The starting design was a 66-residue minibinder against a pyrimidine 5'-nucleotidase from leotiomyceta. All structures and binding effects described here came from computational prediction, and none was measured at the bench.

Target sequence: MESSGYRGHCQRPILFMDIDNCLYPRNKRVHDIMQDLIDKFFIKHLSLSAGDALMLHQKYYKEYGLAIEGLYRHHKIQPLEFNREVDDALPLDEILEPDPELRRLLERFDKDKVKMWLFTNAHITHGKRVIRLLGVEDCFEGITYCDYTAEELLCKPRPEMFEKAEREAGAPAADQCYFVGR

Starting binder: MLEIPFLIFKRKEAQELMADGTYEEVIEELEEETDEELEDAEEAIKVVLKHLSPEVREFYLSILKN

Folding the sequences together gives this model.
Amino acid sequence: MESSGYRGHCQRPILFMDIDNCLYPRNKRVHDIMQDLIDKFFIKHLSLSAGDALMLHQKYYKEYGLAIEGLYRHHKIQPLEFNREVDDALPLDEILEPDPELRRLLERFDKDKVKMWLFTNAHITHGKRVIRLLGVEDCFEGITYCDYTAEELLCKPRPEMFEKAEREAGAPAADQCYFVGR
Amino acid sequence: MLEIPFLIFKRKEAQELMADGTYEEVIEELEEETDEELEDAEEAIKVVLKHLSPEVREFYLSILKN
């Protein structure tokens, strides 16, 4: 039953939790490895020097919040191709492991009183991979992600992305939604 | 070992912090404050509570298990 938890938990506030650099700390350096992979993607697919790739990557990140938005918009790079060579190529199996202390922290939340929902700018394959490696997938009732298959990419902090998350999680009201960062 | 505790925000706050980069500054300050190793989840929760607005603190306490 697709919404079985929803019926048993109507009117609960929603706790939206980020994934990257939130469920695991920034000192795992996943972000740094990802930046290197993005720069390599620019070099390879746009035939740029390393210096030009760095500048263009930073430009698109500033303009759009995601490098892939600039790549899609200006170079017709398919988001799933980018995701396969960047996010999905991260060596997460070597970096992330089951985290029992994280699980204990997440289990401190009373699931009868709050709906636990993931809210990420990553695509679904990356998001699921992270929570599976950390051993906490079953702590959450759902996930809102940046859909790389959509006609238009949508991510935080755009208001429409927050509206999407609130709608997908079945939020009873906007003031019943809380957002977690780390 | 528990890492840096979670910070909780309302939507407008979250959007503003992500947009202007202030979020990373808050996290860096919290990391410095908690450079000592936390013993367990109860200690992590106490650290989080110090950085929450009164409204968000009341919410956070209301959703924890007894």

The binder laid a short strand, L7 to K10, along the target's F179 and G181, pairing backbone to backbone. Just before it, binder F6 sat among target M17, C22, L105 and V180. The first helix covered target P157 and F162, while the last two helices and the tail lay against target L105, R108 and F109.

## Step 1: E24->N and I63->A

Adding E24->N and I63->A was predicted to make little difference to binding. Position 24 had only grazed target R26. A63 lost the contact with target F109 but kept V114 and the backbone hydrogen bond with D110. Binder F59 gained contacts with target L15 and V114, perhaps offsetting the smaller side chain. Neither mutation was kept.

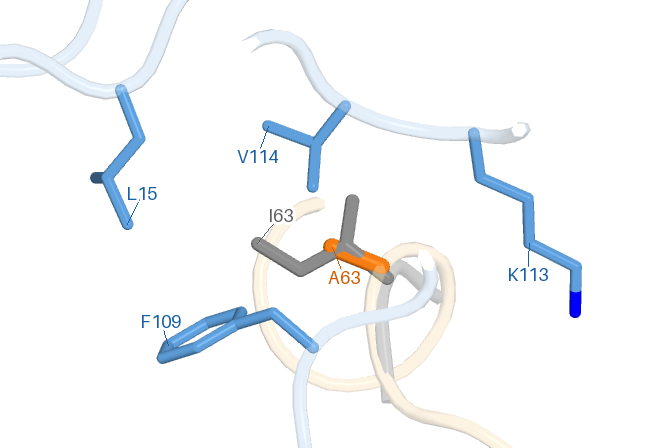
I63->A beside target L15, F109, K113 and V114, with the old side chain gray, the new one orange and target residues blue. These views use one predicted model apiece and draw its polar contacts as dashes; the text counts only contacts that most of the models share.

## Step 2: Q15->I

In the prediction, Q15->I seemed neutral for binding. Isoleucine gave up glutamine's hydrogen bond to the backbone of target P157, stayed against F162 and added P159. This looked like an even trade of polar for nonpolar contact, and the start remained the running best.

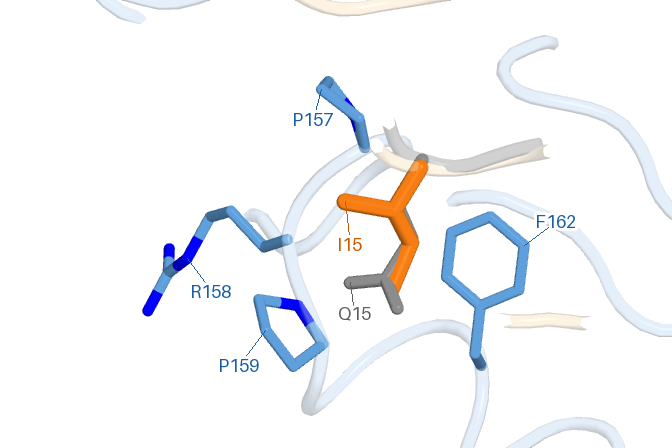
Q15->I with target P157, R158, P159 and F162.

## Step 3: I4->T and K10->P

The variant with I4->T and K10->P was predicted to bind more strongly and became the running best. T4 still touched target R182 and P10 still touched Y178, although their hydrogen bonds to R182 and D175, respectively, were gone. Neighbouring binder R11 gained a backbone hydrogen bond with target C177. Proline restricts the backbone and may have set up that pairing, but neither mutation was tested alone.

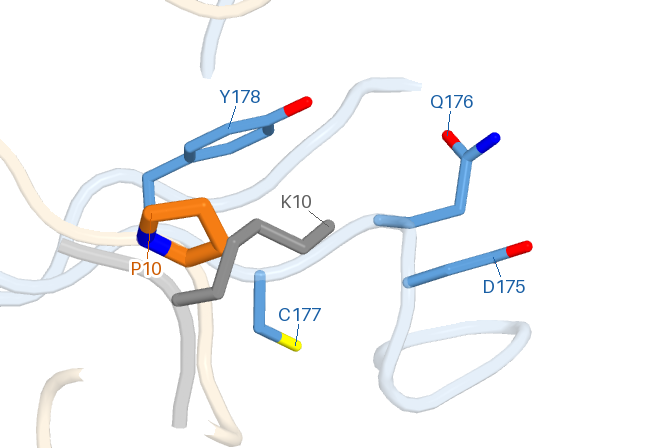
K10->P with target D175, Q176, C177 and Y178.

## Step 4: I45->L

The computed binding call for I45->L was essentially no change. Isoleucine had rested against target L105 and R108, whereas leucine only brushed R108. New contacts from binder F6 to target L106 and F109 may have compensated. I45 stayed.

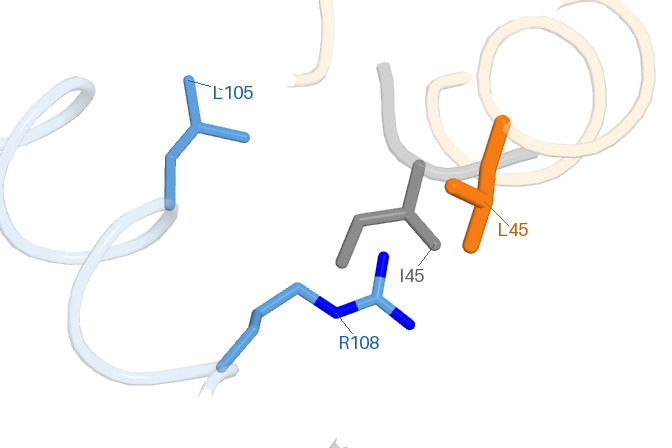
I45->L with target L105 and R108.

## Step 5: I27->L

The binder carrying I27->L outperformed the running best in predicted binding. Leucine kept the contact with target R182 and also reached G181, and binder L2 gained a backbone hydrogen bond to R182. The two side chains are the same size, so leucine's different branching probably fitted this spot better. The mutation was carried forward.

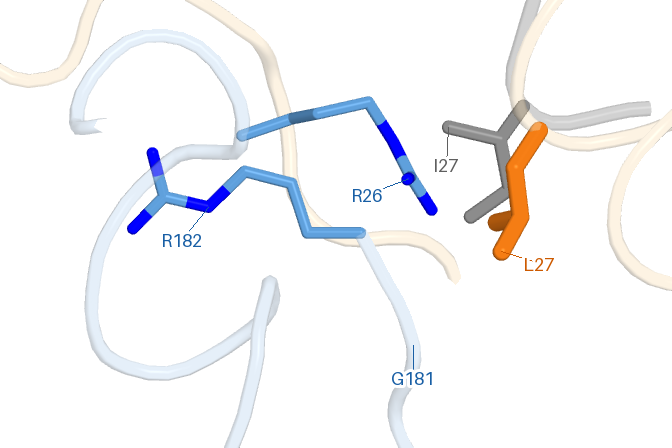
I27->L with target R26, G181 and R182.

## Step 6: I45->F

Introducing I45->F was expected to leave binding much as it was. Like leucine, phenylalanine lost target L105 and only skimmed R108, while binder F6 again picked up target L106 and F109. The larger ring brought no evident benefit and was not kept.

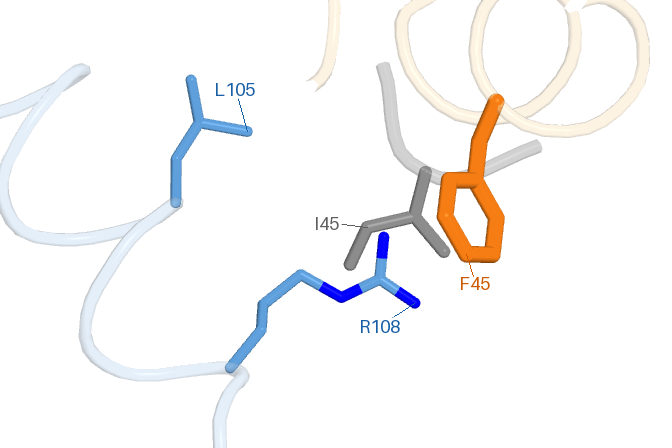
I45->F with target L105 and R108.

## Step 7: M1->H and T4->W

Together, M1->H and T4->W seemed to hurt modelled binding. H1 made no lasting contact, where methionine had grazed target E101. W4 left target R182 for the nonpolar M17, L102 and L105, and binder L2, E3 and Y23 lost hydrogen bonds to the target. The bulky ring may have pulled the loop out of place, though its effect was not isolated. Both mutations were dropped.

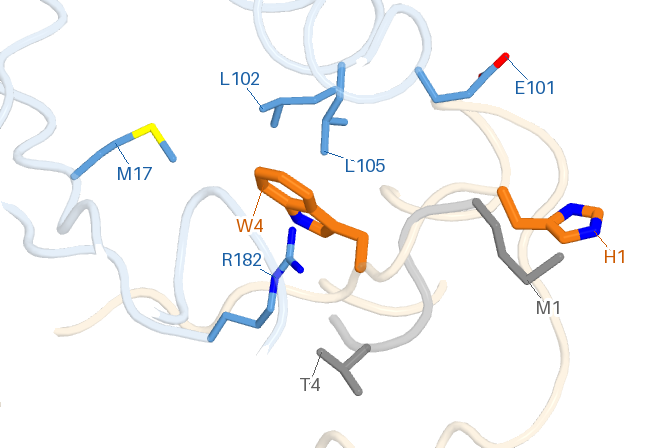
T4->W and M1->H with target M17, E101, L102, L105 and R182.

## Step 8: I63->K

The I63->K variant was predicted to bind less strongly. Lysine kept target V114 and the backbone bond with D110, but exchanged F109 for P13 and K113. Alanine had also lost F109 in step 1 without an overall penalty, so the likelier cause was a positive charge on a largely nonpolar patch beside target K113. I63 was retained.

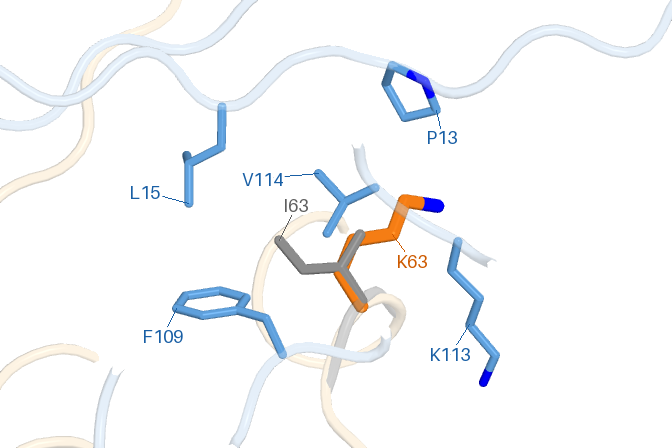
I63->K with target P13, L15, F109, K113 and V114.

## Step 9: P10->F

The predicted binding call for P10->F was a large loss. Phenylalanine touched target Y178 as proline had, but binder L2 lost its hold on target E101 and R182, and binder Y23 its hydrogen bond to G181. The local contacts did not explain so large a drop. Possibly a bulky ring in place of rigid proline unsettled the strand. P10 stayed.

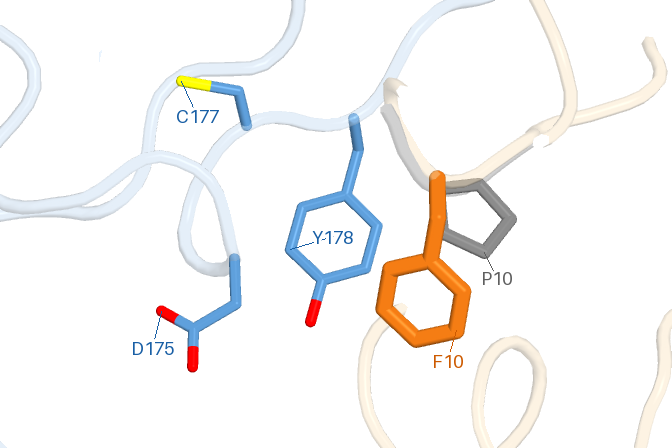
P10->F with target D175, C177 and Y178.

## Step 10: L27->Y and K65->I

Carrying L27->Y and K65->I, the binder roughly matched the running best in computed binding. Y27 stayed against target R182 and hydrogen-bonded to the backbone of G181, while binder L7 lost its own bond to G181. I65 gave up target E107 but preserved the backbone bonds to R108. Gains and losses may have cancelled, and neither mutation was kept.

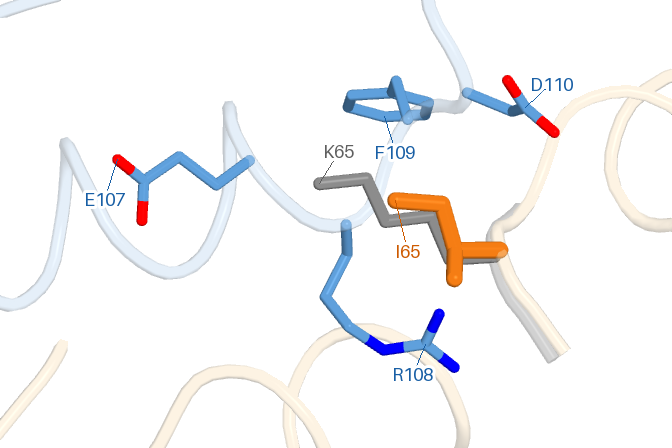
K65->I with target E107, R108, F109 and D110.

## Step 11: D40->N

Adding D40->N was predicted to tighten binding. Aspartate had hardly reached target E101, whereas asparagine settled against it. Replacing an acid with a neutral amide of similar shape probably relieved repulsion from that glutamate. Binder E31 also gained a salt bridge with target R26, and the variant became the running best.

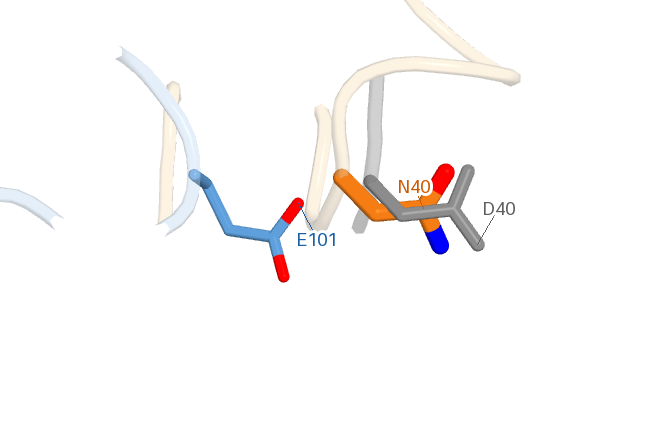
D40->N with target E101.

## Step 12: L30->F and E43->D

The pair L30->F and E43->D seemed to help binding in the prediction. Neither position had a stable target contact before or after, so the contacts offered no explanation. An effect on the binder's own fold was possible. Both were carried forward, with their separate contributions unknown.

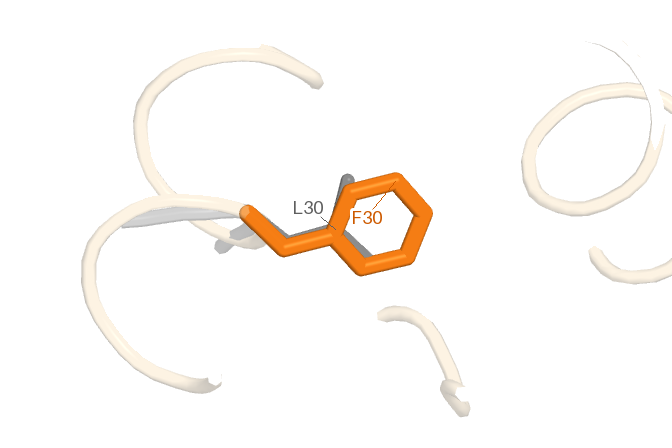
L30->F, with no target residue near enough to be drawn.

## Step 13: Q15->W

The Q15->W variant was expected to bind about as strongly as the running best. Tryptophan kept target P159 and F162 and added a hydrogen bond to the backbone of P157. Taken with step 2, this suggested a position tolerant of quite different side chains. Q15 stayed.

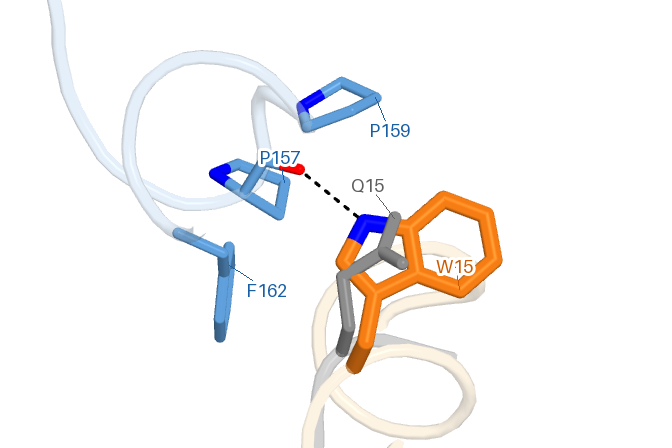
Q15->W with target P157, P159 and F162.

## Step 14: P5->T and I8->E

For P5->T with I8->E, the computed call was a large loss of binding. The binder could no longer be placed reliably, so no new contacts could be read. P5 had only brushed target G181 and R182, while I8 had nestled against L15 and Y178. Burying a charge there was a plausible cause, but losing proline's stiffness may also have mattered. Both were dropped.

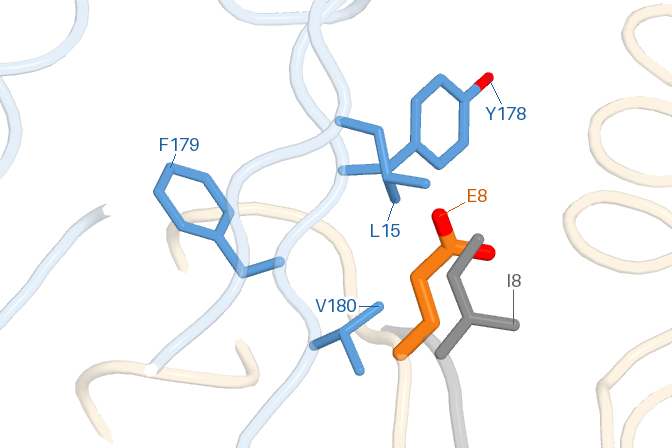
I8->E with target L15, Y178, F179 and V180.

## Step 15: T4->E

The binder carrying T4->E fell far short of the running best in predicted binding. Glutamate touched target R182, as threonine had, but formed no salt bridge with it. Binder L2 lost target E101 and R182 and met L105, and binder E3 lost its hydrogen bond to target N27. The longer, charged side chain may have rearranged the loop. T4 was retained.

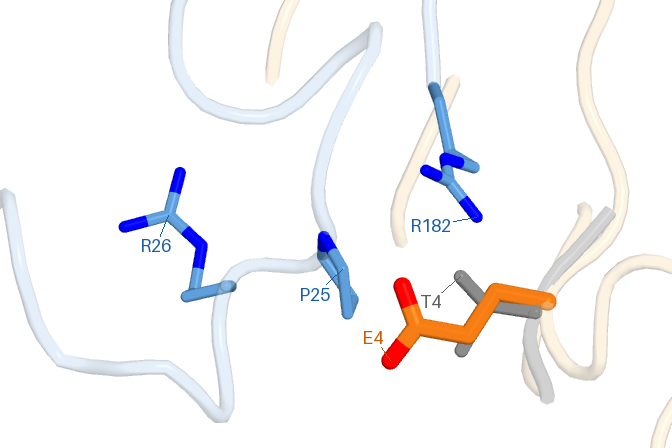
T4->E with target P25, R26 and R182.

## The resulting design and what the target favored

The overall best was the design from step 12, carrying I4->T, K10->P, I27->L, L30->F, D40->N and E43->D. It ranked far above the start in predicted binding, and its interface was modelled with confidence.

Final binder: MLETPFLIFPRKEAQELMADGTYEEVLEEFEEETDEELENAEDAIKVVLKHLSPEVREFYLSILKN

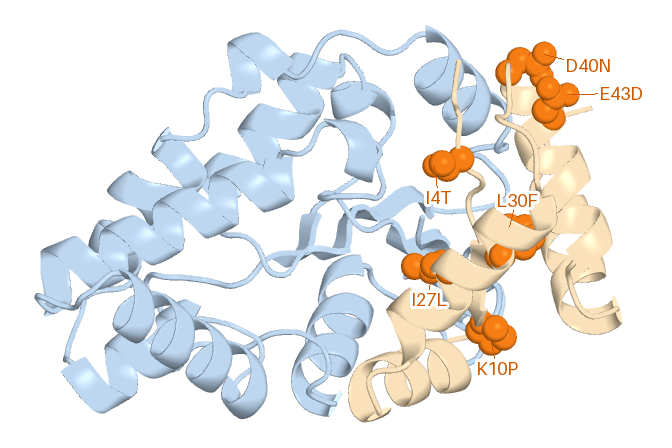
The whole final complex, with the target pale blue, the binder pale orange and side chains that differ from the start as orange spheres.

The predictions favored a binder strand paired with target F179 and G181, with hydrophobic F6 and I8 against the target's nonpolar surface. Salt bridges from binder R11 to target E166 and from binder E42 to target R108 flanked this core, though neither was tested by mutation. Around it, the preferred binder residues were a small threonine at 4 together with proline at 10, leucine at 27, a neutral amide at 40 and a nonpolar side chain at 63. F30 and D43 were favored as a pair despite lacking steady target contact.

Binder positions 15 and 45 tolerated the substitutions tried but gained nothing from them. The predictions disfavored glutamate at 4, phenylalanine at 10 and lysine at 63, and, on the weaker evidence of paired mutations, tryptophan at 4 and glutamate at 8.